# Side-chain choices for a minibinder against a nucleotidyltransferase domain

A surface that mixes hydrophobic and charged side chains poses a chemical problem: a binder must cover the greasy parts without cutting the charges off from water or a partner. The target here, a polymerase beta nucleotidyltransferase domain-containing protein from Gammaproteobacteria, offers a mostly helical site of this kind. All structures and effects on binding described here are computed predictions, not measurements.

Target sequence: MQPELNEQALNQISELFPTLSVLVLLGSRATGKTHANSDWDFAFYLSEPDDFSRLALTEQLRAQLAAVIGCNIETVDLIDLRAANLAMRSVIANEGIALITVDNRFWFKFLERTWRELEYWQWEQTHDA

Starting minibinder, 63 residues: SQQMIARLVKRLVEFFLEKGITDDAKQRQYMEAFFGLFGITKQEQLDAAWARLRRQLPEYLAQ

A model of the two together, with the target as the first chain:
């Protein structure tokens, strides 16, 4: 259980970042195999279309997550869903815990597309051998 | 802190390389805007961050 990311803390994040459509917990803290020094791994989607503005928002999000969790900012790892490859999308889709889903349609389409691409990739592995 | 400045400079260098932003004046403007969002607005701090950024750019380009 991760009490530092309770509903109140997540609402605070959502209010501070209105363009944050999805926040997903990953890694050992999502699977329950944490150590005291375990990193905080998240995947996120910011709907802000301007690349520079999104860079700034991402670094602000990292700082705010560290603040509400009460951890060293250097232990917060953020993965932008816009840039995630298929292997990372597989981890996010199959092991991630969605903490914020302001735009459920985006999240649902991400899951559907990822699972469809994984199925096709698996089919290719058995038919290209 | 020095760790914060280093992280922000690294992110900006990566951004400039990815987007092909090479004009010194534009890079400085982006840096000042970016650092301002984190409360880094004093001239001596911005000059130090700029010097760090200018040293790191050639390093990444030479990789």

Each design makes one or more swaps in the binder and is compared with the template, meaning the best design up to that point.

## The two contact helices

The swap F38N, in binder helix 2, scores below the starting template. F38 lies against target E59 and Q60, whereas asparagine only grazes them and A56. Binder L37 gains contact with target A56 and a backbone hydrogen bond to Q60, but these apparently cannot replace a large nonpolar side chain.

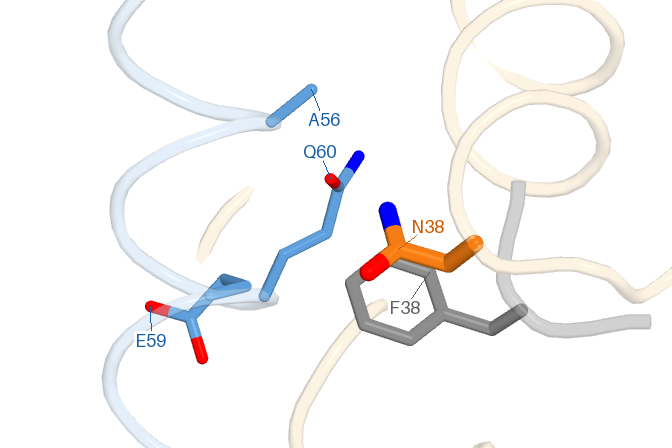
F38N near target A56, E59 and Q60, with the old side chain gray, the new one orange and target residues blue. Each close-up shows one of several predicted models, with close polar atoms joined by dashes; the description keeps to bonds found in a majority of the models.

Combining L8F and L12F in helix 1 with A33Q in helix 2 makes predicted binding far weaker. In the template, L8 meets target E59, A33 meets F52, and L12 brushes F52 and L55. The variant cannot be placed reliably on the target. All three swaps add bulk, so crowding is plausible, though none can be singled out.

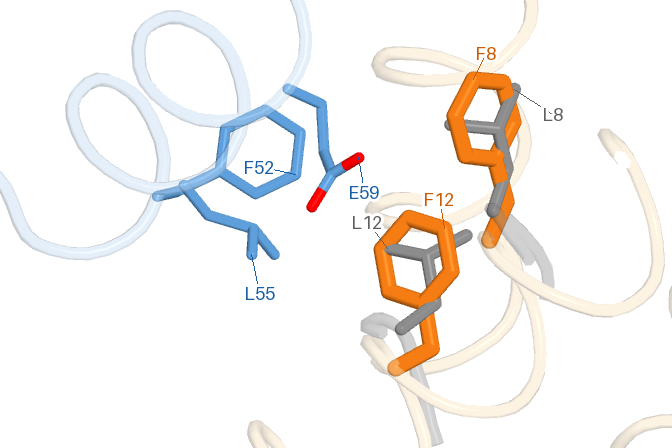
L8F and L12F with target F52, L55 and E59.

With Y30R in helix 2, the design scores about level with the template, and tyrosine stays. Both side chains rest against target F52, which suggests that arginine's long stem can stand in for the ring here.

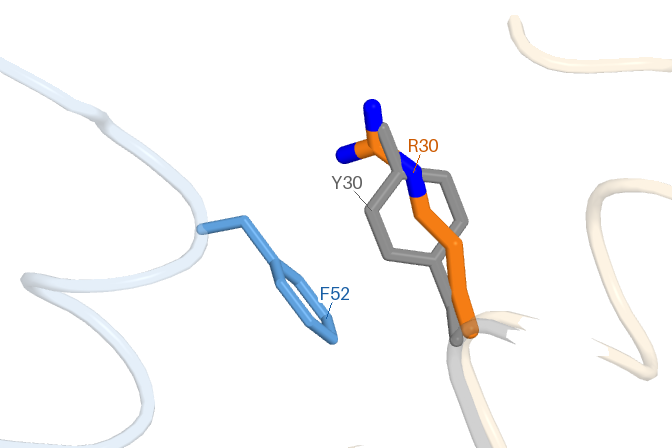
Y30R beside target F52.

Predicted binding is weaker after R7S in helix 1. The arginine forms salt bridges with target E59 and E74 and touches I73, although it also sits near the like charge of R62. Serine makes no lasting contact. The lost interactions may contribute, and a new contact between binder Q3 and target E74 does not rescue the design.

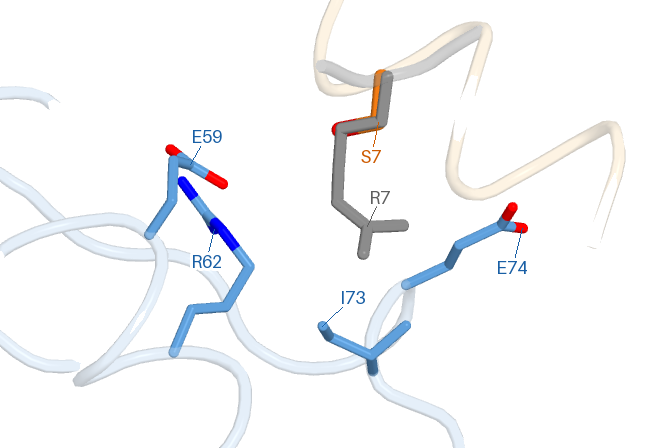
R7S with target E59, R62, I73 and E74.

## Helix 2 and the target's helical face

The F38L design scores above the template and takes its place. Leucine keeps the ring's contacts with target E59 and Q60. Binder L37 gains contact with target A56 and a backbone hydrogen bond to Q60, while binder Q3 reaches target E74. The same L37 contacts appear with F38N, so the advantage may lie in gaining them while position 38 stays well packed.

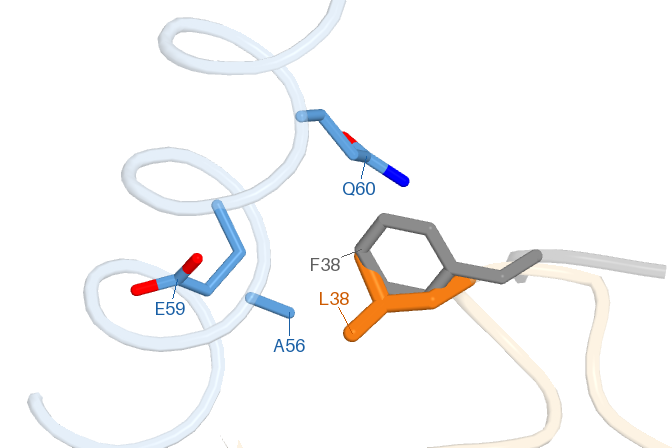
F38L with target A56, E59 and Q60.

Next door, L37F weakens predicted binding. The phenylalanine touches target A56 and Q60, but the backbone hydrogen bond to Q60 seen with leucine disappears. The larger ring probably shifts the local fit at the expense of that bond.

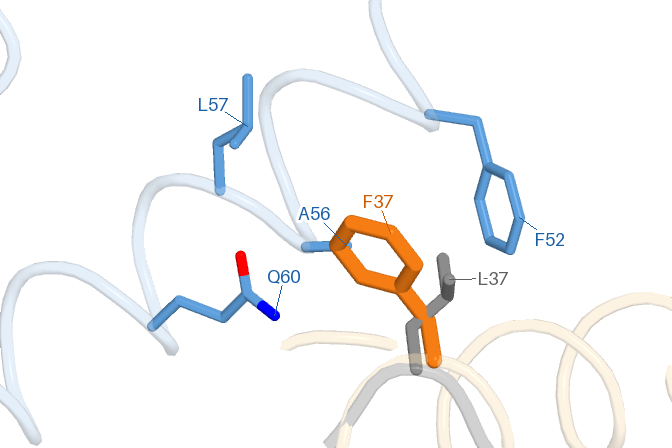
L37F among target F52, A56, L57 and Q60.

F34I scores far below the template. Binder F34 sits centrally, spanning target F52, L55, A56 and E59, and with isoleucine no dependable binding arrangement emerges. Isoleucine is still hydrophobic, but it branches next to the backbone, which may suit neither the helix nor the available space.

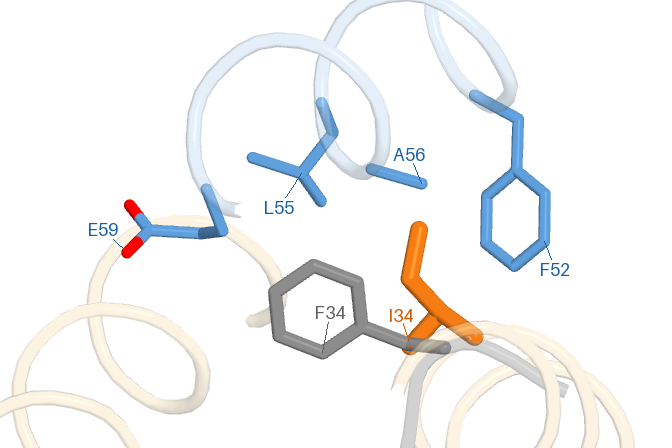
F34I facing target F52, L55, A56 and E59.

## The charged edge and the patch around target F52

R7A leaves predicted binding essentially unchanged, and the template keeps arginine. Alanine gives up the salt bridges to target E59 and E74 and the contact with R62, and binder R11 leaves target L55. Relief of repulsion from R62 may offset these losses. Serine removes that charge too, so alanine's greater preference for helices could explain the difference, although the two swaps are made on different templates.

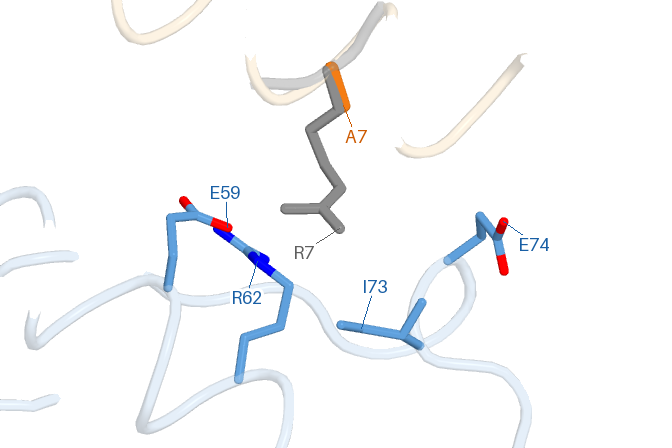
R7A with target E59, R62, I73 and E74.

Farther along helix 1, F15L gives much weaker predicted binding. The F15 ring covers target D51, F52 and L55, while the leucine variant has no trustworthy placement. Hydrophobicity alone seems insufficient here, and the ring's size and flat shape probably matter.

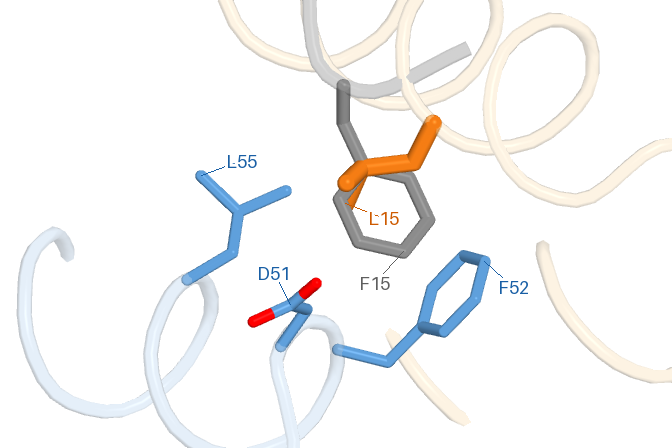
F15L beside target D51, F52 and L55.

Predicted binding is stronger with F34L, which joins F38L in the template. Leucine retains contact with target F52, L55 and A56 but lets go of E59. Binder R11 loses both its salt bridge to target E59 and its proximity to the positive R62, and binder L37 leaves target A56. The contrast with isoleucine points to shape: leucine has the same volume but branches farther from the backbone and sits more easily in a helix.

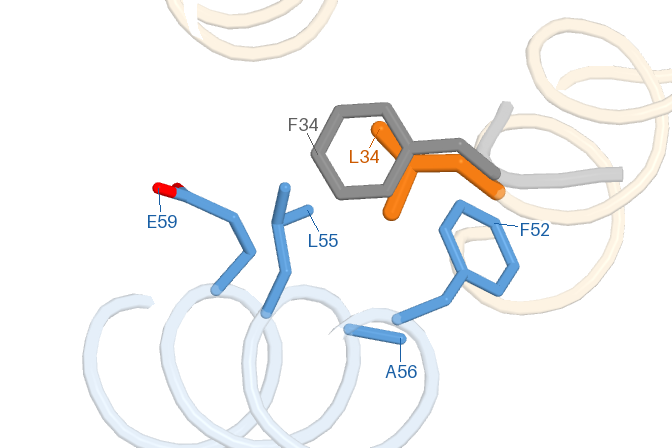
F34L facing target F52, L55, A56 and E59.

A design carrying Q3A, L8K and F15L, all in helix 1, scores far below the new template. The original residues meet target E74, E59 and the D51/F52/L55 patch, respectively, and the variant's contacts are too uncertain to read. F15L is damaging alone on the previous template and could account for the drop, leaving the effects of the other swaps unknown.

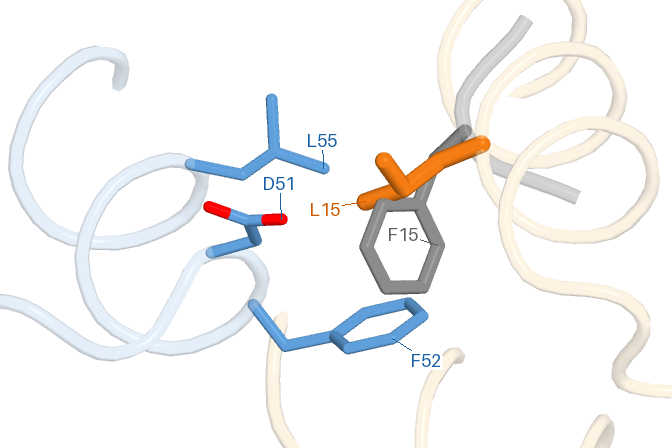
The F15L swap of this design, with target D51, F52 and L55.

R7H on its own weakens predicted binding. Histidine lies against target E59 and R62 and hydrogen bonds to both, but arginine's salt bridges to E59 and E74 are gone. Binder R11 recovers its salt bridge to target E59 along with its closeness to R62. Since alanine loses the same bridges at no clear cost, the contacts do not fully explain this result.

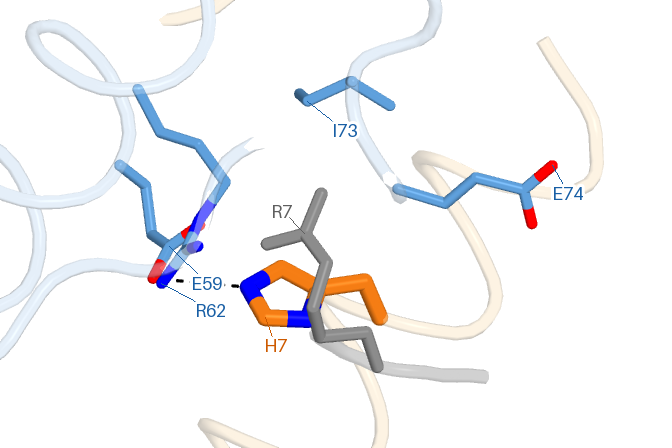
R7H with target E59, R62, I73 and E74.

Together, R7W, L12I and F15V score far below the template. Before the swaps, R7 bridges to target E59 and E74, L12 skims F52, and F15 covers D51, F52 and L55. Afterward the binder has no well-defined position. Loss of the F15 ring is a likely contributor, but this design does not isolate it.

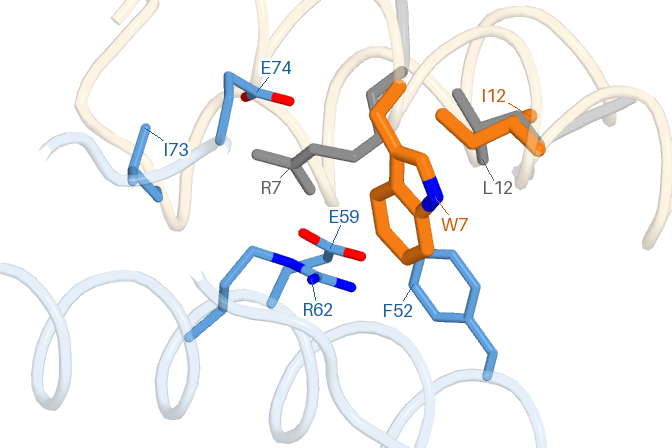
R7W and L12I, overlaid on the template's pose, with target F52, E59, R62, I73 and E74.

L34P makes predicted binding much weaker. Leucine's contacts with target F52, L55 and A56 give way to a complex that cannot be modelled with confidence. Proline lacks the backbone NH needed for helical hydrogen bonding, so it probably distorts helix 2 at the center of the interface.

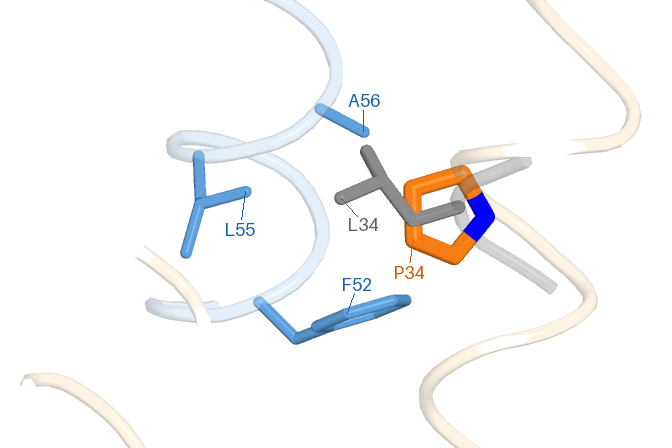
L34P, superimposed on the template's pose, with target F52, L55 and A56.

Taken alone, L12I scores below the template. Leucine makes only glancing contact with target F52, and isoleucine is similarly marginal against F52 and L55. Binder R7, however, loses its salt bridge to target E59. Branching near the backbone may alter how helix 1 sits, with effects beyond the swapped residue.

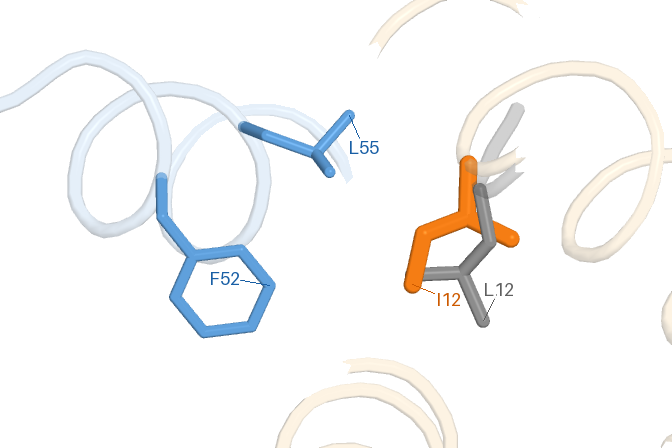
L12I near target F52 and L55.

Predicted binding is far weaker when R7Q, R11P and F15Y are combined. In the template, R7 pairs with target E59 and E74, R11 leans on L55, and F15 covers the F52 patch. No reliable contacts can be assigned to their replacements. A proline within helix 1 is an obvious suspect, though the lost charges or tyrosine's added hydroxyl may also matter.

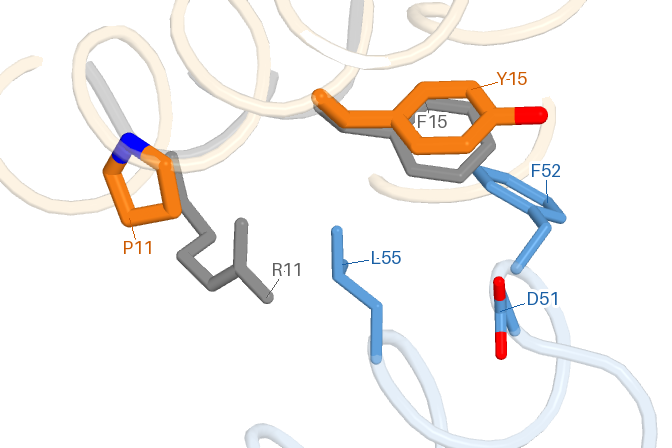
R11P and F15Y, overlaid on the template's pose, with target D51, F52 and L55.

## The interface rim and the supporting scaffold

The design with R7H, L17A and L38F scores above the template, and all three swaps are carried forward. H7 trades arginine's salt bridges for hydrogen bonds to target E59 and R62, and nestles against R62 and I73. F38 meets target E59 and Q60 as leucine does, while position 17 in helix 1 has no persistent target contact either way. Binder R11 now touches target E59 and nears the like charge of R62, and binder L34 loses target L55.

R7H alone scores below its template, and leucine outscores phenylalanine at position 38 when F34 is present. The gain therefore seems to depend on context, and no single swap can take the credit.

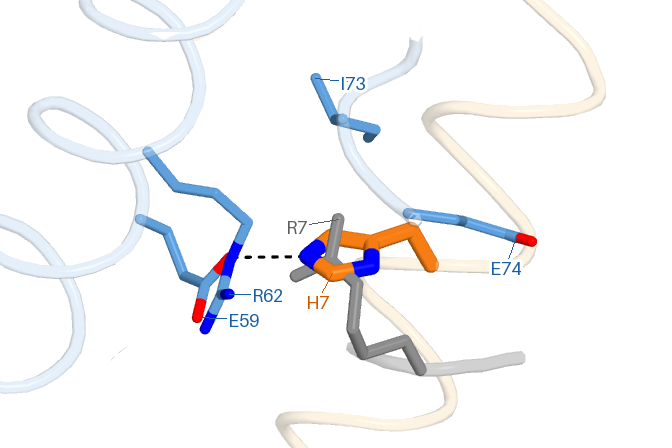
The R7H swap of this design, with target E59, R62, I73 and E74.

L46V, in helix 3, scores on a par with the template and is not kept. Neither side chain engages the target consistently, which fits the lack of effect.

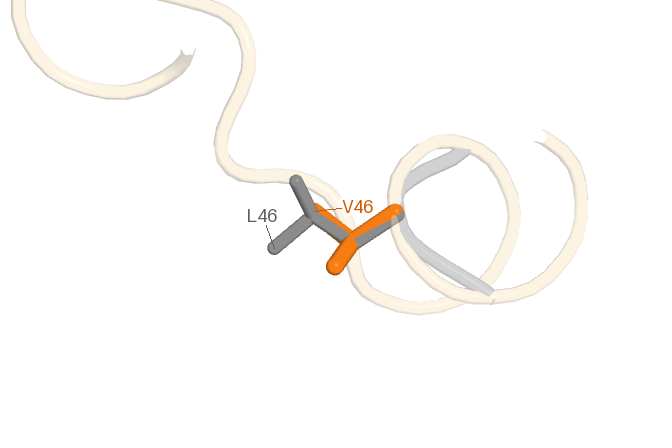
L46V, with no target residue close enough to be drawn.

Near the start of helix 1, Q3M makes little difference to predicted binding, so glutamine stays. Its hydrogen bond to target N72 is replaced by methionine's contacts with N72 and E74, apparently an even trade.

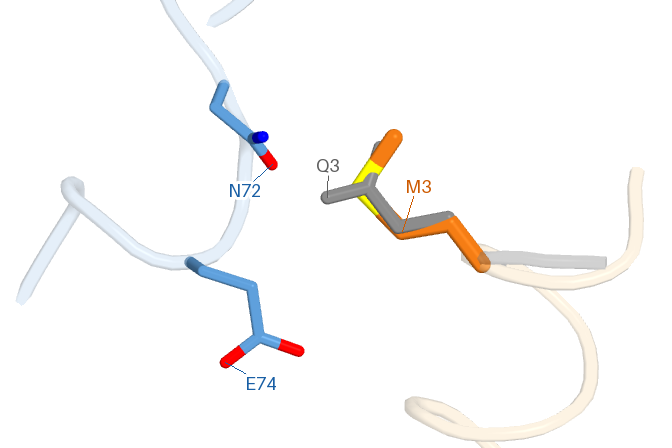
Q3M beside target N72 and E74.

## The whole interface

The best design is the one made by combining R7H, L17A and L38F, and it scores far above the start, with a confidently predicted interface. Because position 38 returns to phenylalanine, its net swaps are R7H, L17A and F34L.

Final sequence: SQQMIAHLVKRLVEFFAEKGITDDAKQRQYMEALFGLFGITKQEQLDAAWARLRRQLPEYLAQ

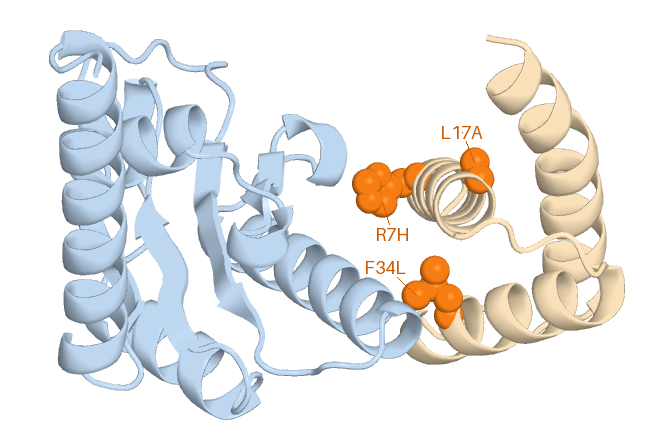
The final complex, with the target pale blue, the binder pale orange and side chains that differ from the start as orange spheres.

The predictions favor a hydrophobic center over target F52, L55 and A56, built from phenylalanine at binder position 15 and leucine at 34. Binder Y30 and A33 flank target F52, and position 30 also accepts arginine. Against target E59 and Q60, binder position 38 does best with a sizeable nonpolar side chain, leucine or phenylalanine depending on context. Leucine is preferred to isoleucine at binder position 12 and to phenylalanine at 37.

Around this center, the best model pairs binder K19 with target D51, lays L8 and R11 against target E59, and sets M4 against target I73, though none of these is tested alone. Binder H7 hydrogen bonds to target E59 and R62 but is favored only alongside its companion swaps. Binder positions 3 and 46 tolerate the alternatives tried.

The predictions argue against replacing F15, putting proline in either contact helix, placing isoleucine at 34, using asparagine at 38 or serine at 7, and adding bulk at 8, 12 and 33 all at once.